# Side-chain changes in a minibinder against a DUF1311 domain-containing protein

Target, a DUF1311 domain-containing protein: MIPILAAILLSGQAIETAPADCSKAMTTPEINACAGLDLERETARMERYLAAARTRARELDAVDDVRDRSHQQVYLQNAQKAWEAYAAIVCDGVYDEWKGGTIRNAMYIGCQVEMTRERTRVIWRDYLTYADSTPPILPEPVDPATDAP

Starting minibinder: QEERAYEAFFRIYRKYRRQFIRLIHLYRAPDEDNDDYFPESIQELLAEADGDDRPIIIRLLQLMFGMSPEELEDILER

Predicted starting complex, target first:
Amino acid sequence: MIPILAAILLSGQAIETAPADCSKAMTTPEINACAGLDLERETARMERYLAAARTRARELDAVDDVRDRSHQQVYLQNAQKAWEAYAAIVCDGVYDEWKGGTIRNAMYIGCQVEMTRERTRVIWRDYLTYADSTPPILPEPVDPATDAP
Amino acid sequence: QEERAYEAFFRIYRKYRRQFIRLIHLYRAPDEDNDDYFPESIQELLAEADGDDRPIIIRLLQLMFGMSPEELEDILER
Repeated sequence: MIPILAAILLSGQAIETAPADCSKAMTTPEINACAGLDLERETARMERYLAAARTRARELDAVDDVRDRSHQQVYLQNAQKAWEAYAAIVCDGVYDEWKGGTIRNAMYIGCQVEMTRERTRVIWRDYLTYADSTPPILPEPVDPATDAP
Repeated sequence: QEERAYEAFFRIYRKYRRQFIRLIHLYRAPDEDNDDYFPESIQELLAEADGDDRPIIIRLLQLMFGMSPEELEDILER
């Protein structure tokens, strides 16, 4: 889990309002605000993909004979928990490396965005696709998470 | 969708991570034997970087080390 308190503190440490067009963010507060918005979008997308993966894992585990029954729900839950701890540590390391730099917060949030995008791709690949030509349960995630028209 | 500044910064950091880590180390803990290595490492990074990456690298150097454009120009002309 990305610590909600740490994310809130980083977003709130600058006097920041996201610009109307984040492609034009130029000051450090604008850059941080836009990165925070993207992290929210990527986290929400990961959670949508994870919810679909839990449904698929439940279906995989739904076998009448206990001796044939898998435990995909448990392993998905444990893998997600482990990934959250891992991602937090990795991105804390980036934050530590950039101590003293004015861009430190944006590097931290950018790390979290990249880690979250990668996690969504792994969830999709492992749970939301089929070995045959059946279309995936959700579309292959592309970067960035789209704003849909 | 157009890449945002923070995305470009983190992507470029990851692409040139070893060079940035060396620069950060040299900046934080200058060794008397290393006085020339900080500007030399900047020169090497910019010389080896893809052309499209150079403006972003320059911006990151300014944001990390507080370098003015004049300071960077001086290093590149050494």

Nothing here comes from a binding measurement; every structure and every outcome is a prediction.

## Contacts with the target's backbone

The first mutant, p.Arg28Tyr, is computed to be unfavorable relative to the parent sequence, meaning the best design so far. Binder Arg28, in helix 1, hydrogen-bonds to the backbone of target Glu97 and Lys99, whereas the tyrosine version cannot be placed reliably on the target. A rigid ring probably cannot imitate arginine's flexible reach and multiple hydrogen-bond donors, and the parent stays as it is.

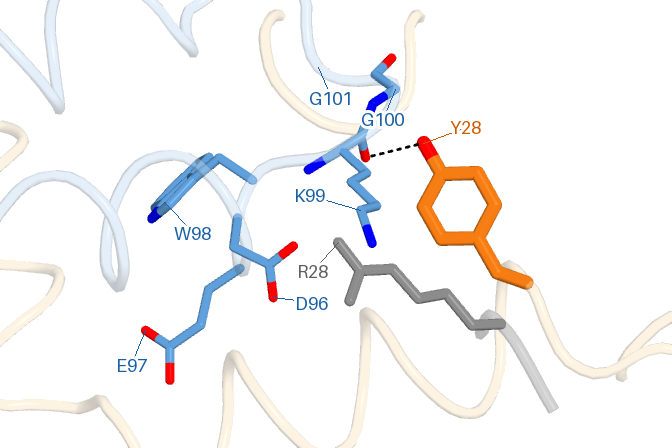
The site of p.Arg28Tyr, with the old side chain in gray, the new one in orange and target residues Asp96 to Gly101 in blue. Each close-up shows one of several predicted models, with close polar atoms joined by dashes; some don't hold up in repeat predictions, and the text doesn't count them.

Together, p.Glu2Leu and p.Leu63Ile are computed to be strongly unfavorable. In the parent, Glu2 in the binder's opening loop rests against target Ser23, while Leu63 in helix 3 packs against target Ile103 and hydrogen-bonds through its backbone to target Thr102. The mutant has no dependable binding mode. Isoleucine branches close to the backbone and might disturb those bonds, but either mutation could be responsible.

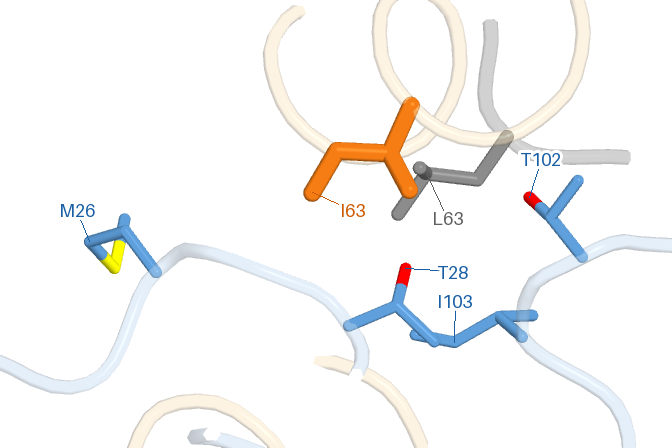
The p.Leu63Ile mutation beside target Met26, Thr28, Thr102 and Ile103.

## The aromatic residues of helix 1

Next, p.Phe10Tyr is computed to be favorable, and it enters the parent sequence. Both rings lie against target Val94, Gly110, Cys111 and Glu114. Elsewhere, target Glu97 loses its hydrogen bond with binder Tyr13 and its salt bridge with binder Arg17. A hydroxyl may suit a site bordered by a glutamate, but no new hydrogen bond appears, so the contacts do not explain the gain.

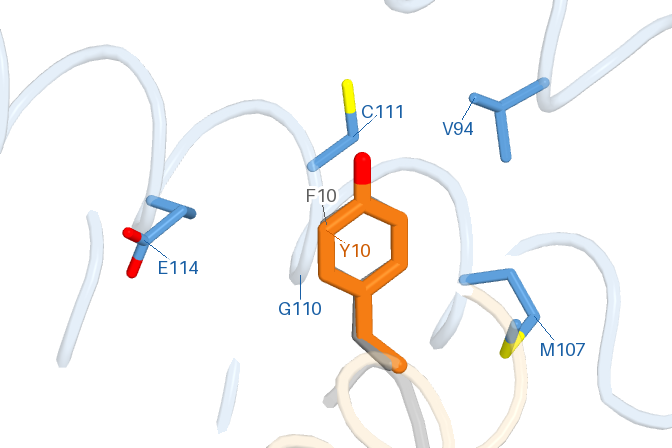
The p.Phe10Tyr mutation among target Val94, Met107, Gly110, Cys111 and Glu114.

Combining p.Tyr6Met with p.Arg28Tyr is computed to be strongly unfavorable. Binder Tyr6 packs against target Ala35, Asp38, Gly110 and Val113 and also hydrogen-bonds to that aspartate; the mutant yields no trustworthy complex. Methionine has neither the ring nor the hydroxyl, and since p.Arg28Tyr alone costs less, albeit in the earlier parent, losing Tyr6 probably adds to the damage.

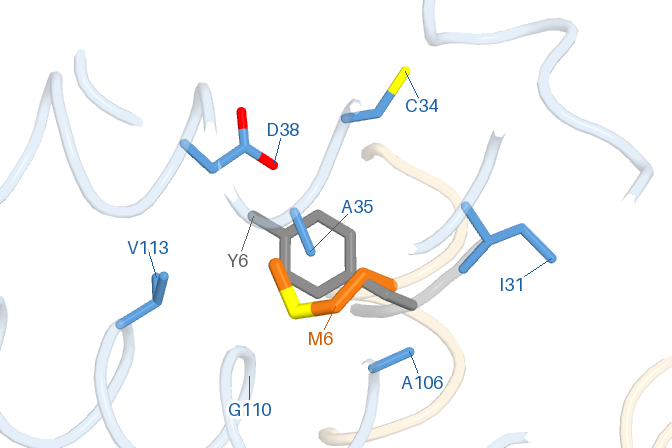
The p.Tyr6Met mutation with target residues including Ala35, Asp38, Gly110 and Val113.

The double mutant p.Phe9Val and p.Tyr13Asp is also computed to be strongly unfavorable. The parent sets Phe9 against target Ile103 and Tyr13 against target Trp98 and Met107, but the mutant's position on the target is uncertain. Valine shortens one hydrophobic contact, and aspartate brings a charge to a largely nonpolar surface. Both are plausible penalties, and their shares cannot be separated.

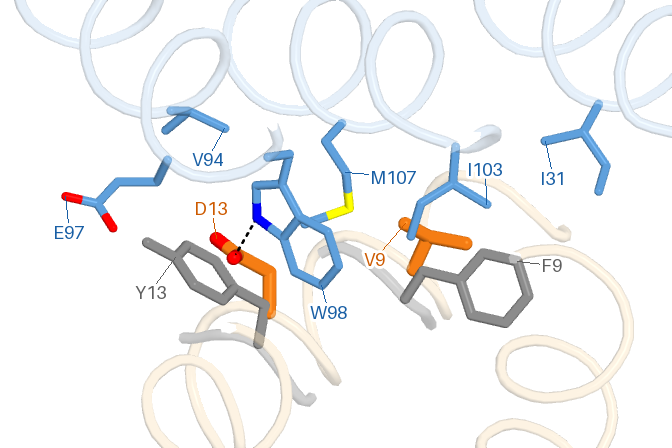
The p.Tyr13Asp and p.Phe9Val mutations with target residues including Trp98, Ile103 and Met107.

For p.Tyr6Glu with p.Leu60Asp, the computed effect is strongly unfavorable. No reliable arrangement replaces the parent's, in which Tyr6 bonds to target Asp38 and Leu60 leans on target Trp98. Glutamate could repel that aspartate, while the new Asp60 would have to shed water to sit against the tryptophan. Either could account for the result.

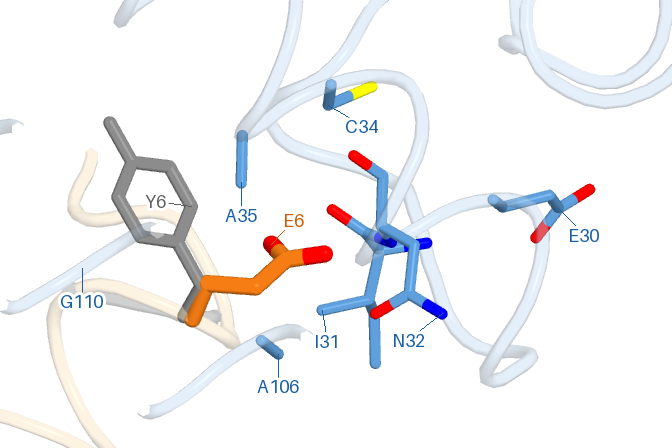
The p.Tyr6Glu mutation, with the mutant overlaid on the parent's pose, near target residues including Ile31, Cys34, Ala35 and Gly110.

On its own, p.Phe9Ile is computed to be strongly unfavorable. Binder Phe9 contacts target Ile103, and with isoleucine in its place the binder finds no convincing fit. Both residues are hydrophobic, so the ring's reach or flat shape seems to matter, consistent with the earlier mutant carrying Val9.

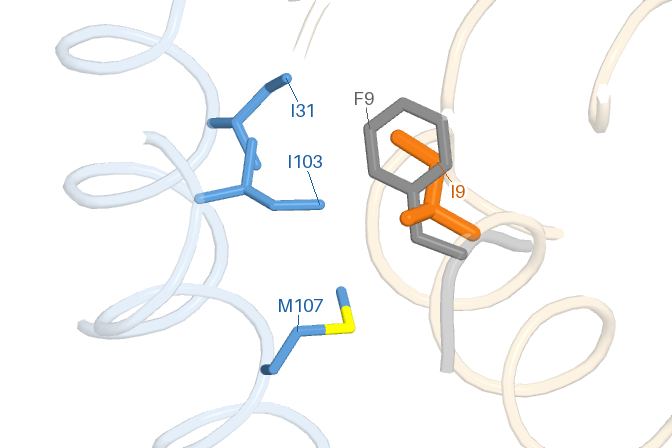
The p.Phe9Ile mutation beside target Ile31, Ile103 and Met107.

The mutation p.Tyr10Thr is computed to be unfavorable, so Tyr10 stays. Threonine still touches target Glu114 but loses target Val94, Gly110 and Cys111, and a new contact between binder Phe9 and target Met107 does not make up the difference. A glycine leaves room on a helix surface, which a broad ring presumably covers better than a short side chain.

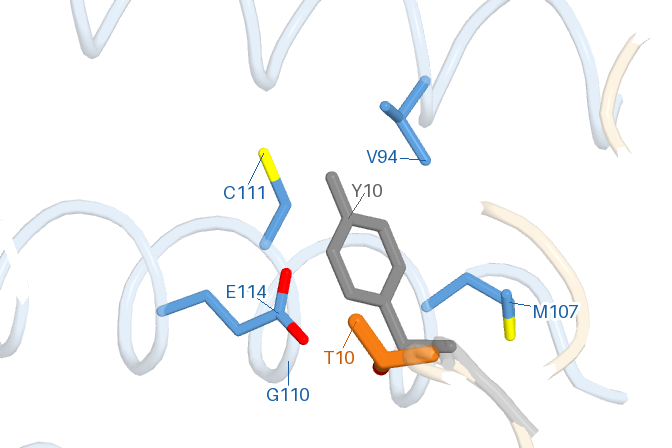
The p.Tyr10Thr mutation among target Val94, Met107, Gly110, Cys111 and Glu114.

## The polar margins and the surface around target Trp98

With p.Arg14His, the computed outcome is unfavorable. Binder Arg14 forms a salt bridge with target Glu114 in the starting design but only grazes it in the current parent, and histidine makes no lasting target contact. A long, positive side chain may still help near this glutamate, whereas histidine is shorter and mostly neutral.

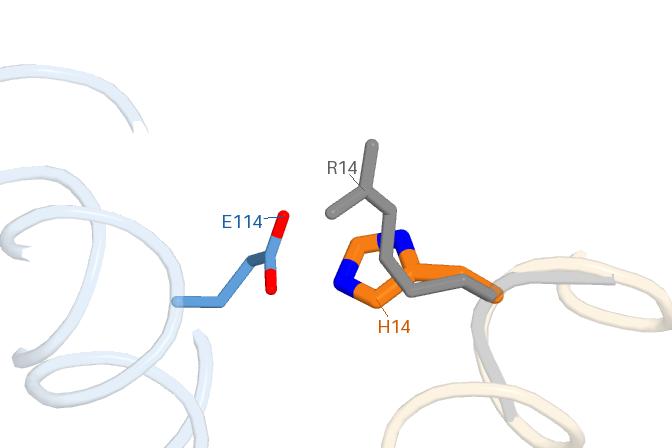
The p.Arg14His mutation near target Glu114.

In helix 3, p.Met64Ile is computed to be strongly unfavorable. Binder Met64 lies against target Trp98, while the mutant cannot be positioned with confidence. An unbranched, flexible chain may adapt to the tryptophan in a way that β-branched isoleucine cannot.

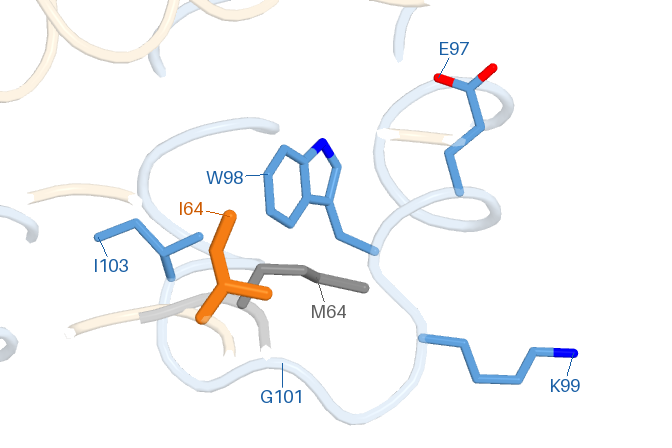
The p.Met64Ile mutation with target Glu97, Trp98, Lys99, Gly101 and Ile103.

Pairing p.Arg4Pro with p.Ile21Leu is computed to be about neutral, and neither is kept. Binder Pro4 retains arginine's contact with target Cys22 and gives up the salt bridge to target Asp38, but it also removes a positive charge near target Arg41. Binder Leu21 touches target Glu97, as isoleucine does. The binder's Glu2 and Ala5 gain hydrogen bonds to target Ser23 and Cys22, respectively, and its Tyr6 reaches target Cys34, while Ala5 leaves target Ile31. These gains and losses may roughly cancel.

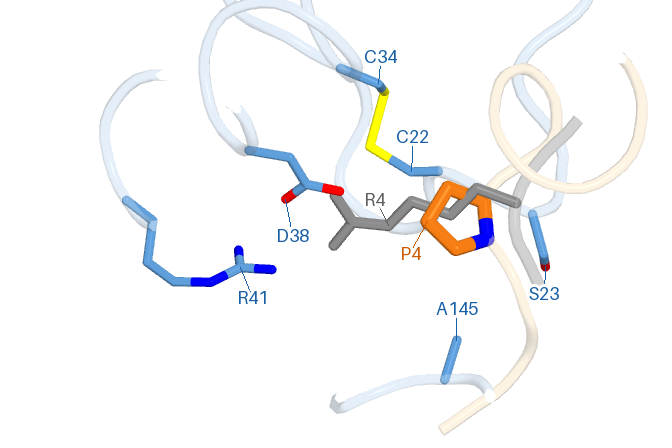
The p.Arg4Pro mutation with target residues including Cys22, Ser23, Asp38 and Arg41.

The mutant carrying p.Leu60Met and p.Met64Gln is computed to be strongly favorable, and it becomes the parent sequence. Both old side chains contact only target Trp98; both new ones also reach target Ile103, and Gln64 hydrogen-bonds to the backbone of target Lys99. Helix 1 engages further too, with binder Phe20 and Ile24 meeting target Trp98 and binder His25 hydrogen-bonding to target Glu97.

Long, unbranched side chains appear to suit this region, where hydrophobic residues flank a loop with accessible backbone. Glutamine can pack with its stem while bonding with its amide. Neither mutation is tested alone, so the credit belongs to the pair.

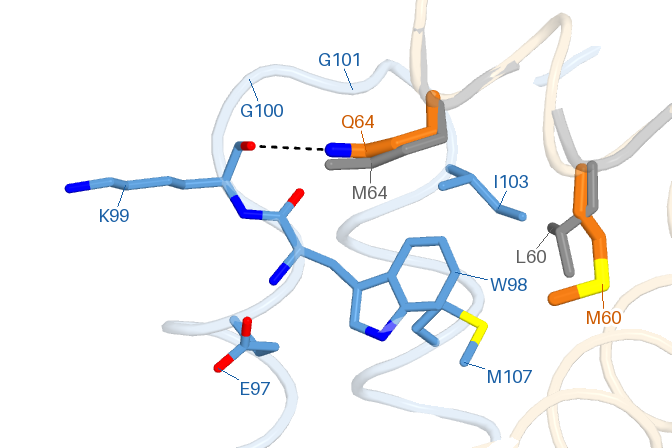
The p.Met64Gln and p.Leu60Met mutations with target residues including Trp98, Lys99 and Ile103.

Back in helix 1, p.Glu7Gly is computed to be unfavorable. Binder Glu7 forms a salt bridge with target Arg117, although it also sits near the like charge of target Asp38. Glycine holds no stable contact. Losing the bridge, perhaps along with some helix stability, seems to outweigh any relief from repulsion.

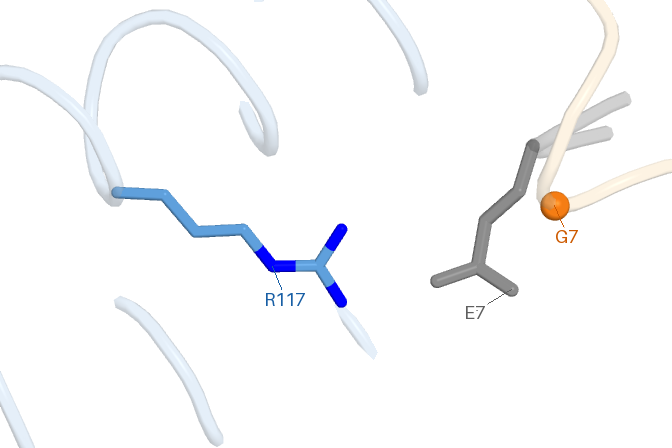
The p.Glu7Gly mutation near target Arg117.

Introducing p.Glu2Gln and p.Gln64Glu is computed to be unfavorable. Binder position 2 touches target Ser23 either way. Binder Glu64 stays on target Trp98, shifts its other packing from target Ile103 to Gly101, and bonds to the backbone of target Thr102 and Ile103 instead of Lys99.

Around it, target Glu97 regains binder Tyr13 and Arg17 as partners but loses binder His25, and binder Arg59 gains a bond to the backbone of target Ala25. Binder Met60 leaves target Trp98, and the backbone-to-backbone bond between binder Leu63 and target Thr102 disappears. The new charge may unsettle helix 3 against this loop, though the effect of Glu64 is not isolated.

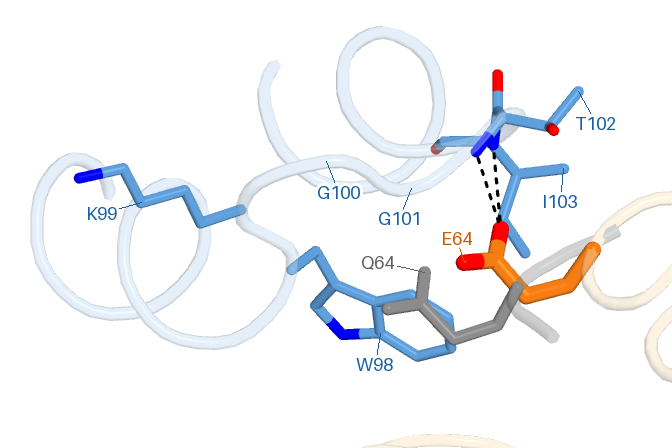
The p.Gln64Glu mutation alongside target residues Trp98 to Ile103.

## The middle of helix 1

The single mutation p.Tyr13Leu is computed to be strongly unfavorable. Leucine keeps both of tyrosine's packing partners, target Trp98 and Met107. Binder Tyr10 loses target Val94, while binder Phe9 gains target Met107. These modest shifts do not explain so large a penalty, though a preference for a ring would also fit the earlier mutant carrying Asp13.

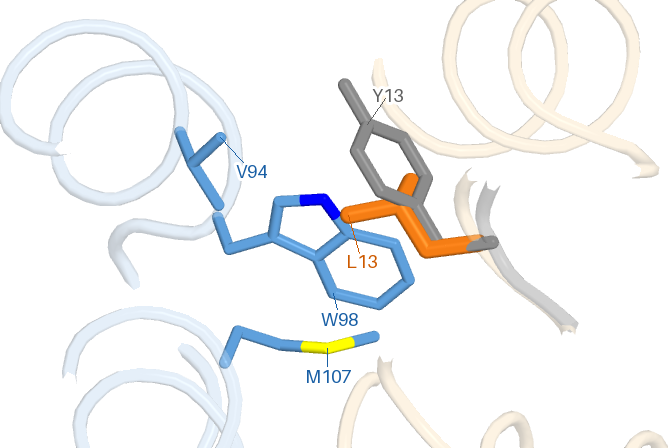
The p.Tyr13Leu mutation beside target Val94, Trp98 and Met107.

Tested alone, p.Ile21Leu is computed to be about neutral, and the parent keeps Ile21. Either side chain rests against target Glu97, which in the mutant trades its hydrogen bond with binder His25 for one with binder Tyr13 and a salt bridge with binder Arg17. The position appears to accept both shapes.

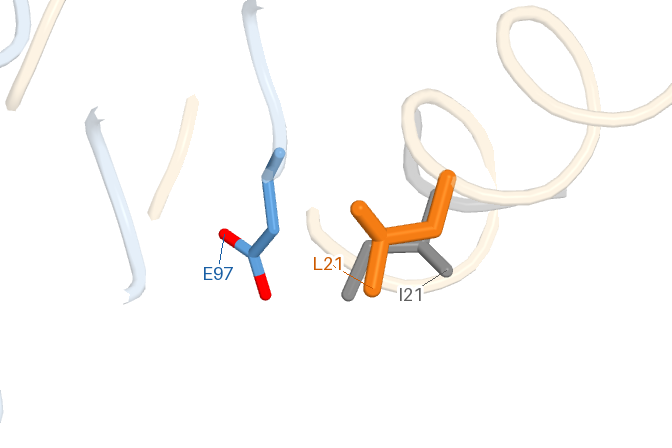
The p.Ile21Leu mutation next to target Glu97.

## The interface as a whole

The best design carries p.Phe10Tyr, p.Leu60Met and p.Met64Gln. It is computed to be strongly favorable relative to the start, and its interface is predicted with confidence.

Final minibinder: QEERAYEAFYRIYRKYRRQFIRLIHLYRAPDEDNDDYFPESIQELLAEADGDDRPIIIRMLQLQFGMSPEELEDILER

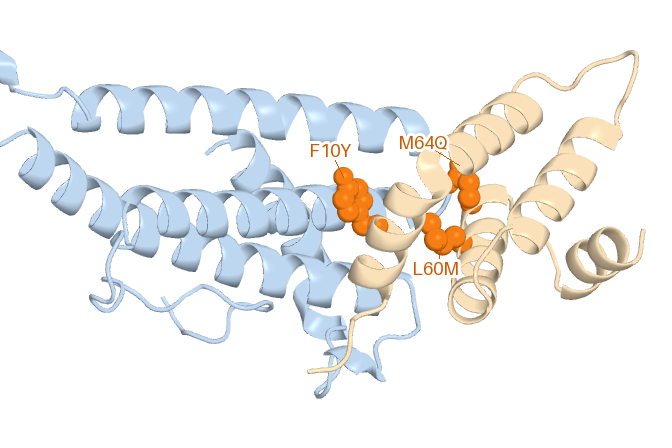
The whole final complex, with the target in pale blue, the binder in pale orange and the side chains that differ from the start as orange spheres.

The predictions favor an aromatic face on binder helix 1: Tyr6 bonding to target Asp38, Phe9 on target Ile103, Tyr10 over target Val94 and Gly110, and Tyr13 on target Trp98 and Met107. On helix 3 they favor the long, unbranched, uncharged pair Met60 and Gln64, which span target Trp98 and Ile103, beside binder Leu63 and its backbone bonds to target Thr102. At the margins they prefer binder Glu7 opposite target Arg117, and arginine at binder positions 14 and 28, although neither arginine holds a steady contact in the final model.

Binder position 21 tolerates leucine, and position 4 accepts proline alongside it. The changes to avoid, by these predictions, are swapping the helix 1 rings for nonaromatic residues and placing isoleucine at position 9 or 64. Acidic residues at binder positions 6, 13, 60 and 64 also look unfavorable, though that evidence comes only from double mutants.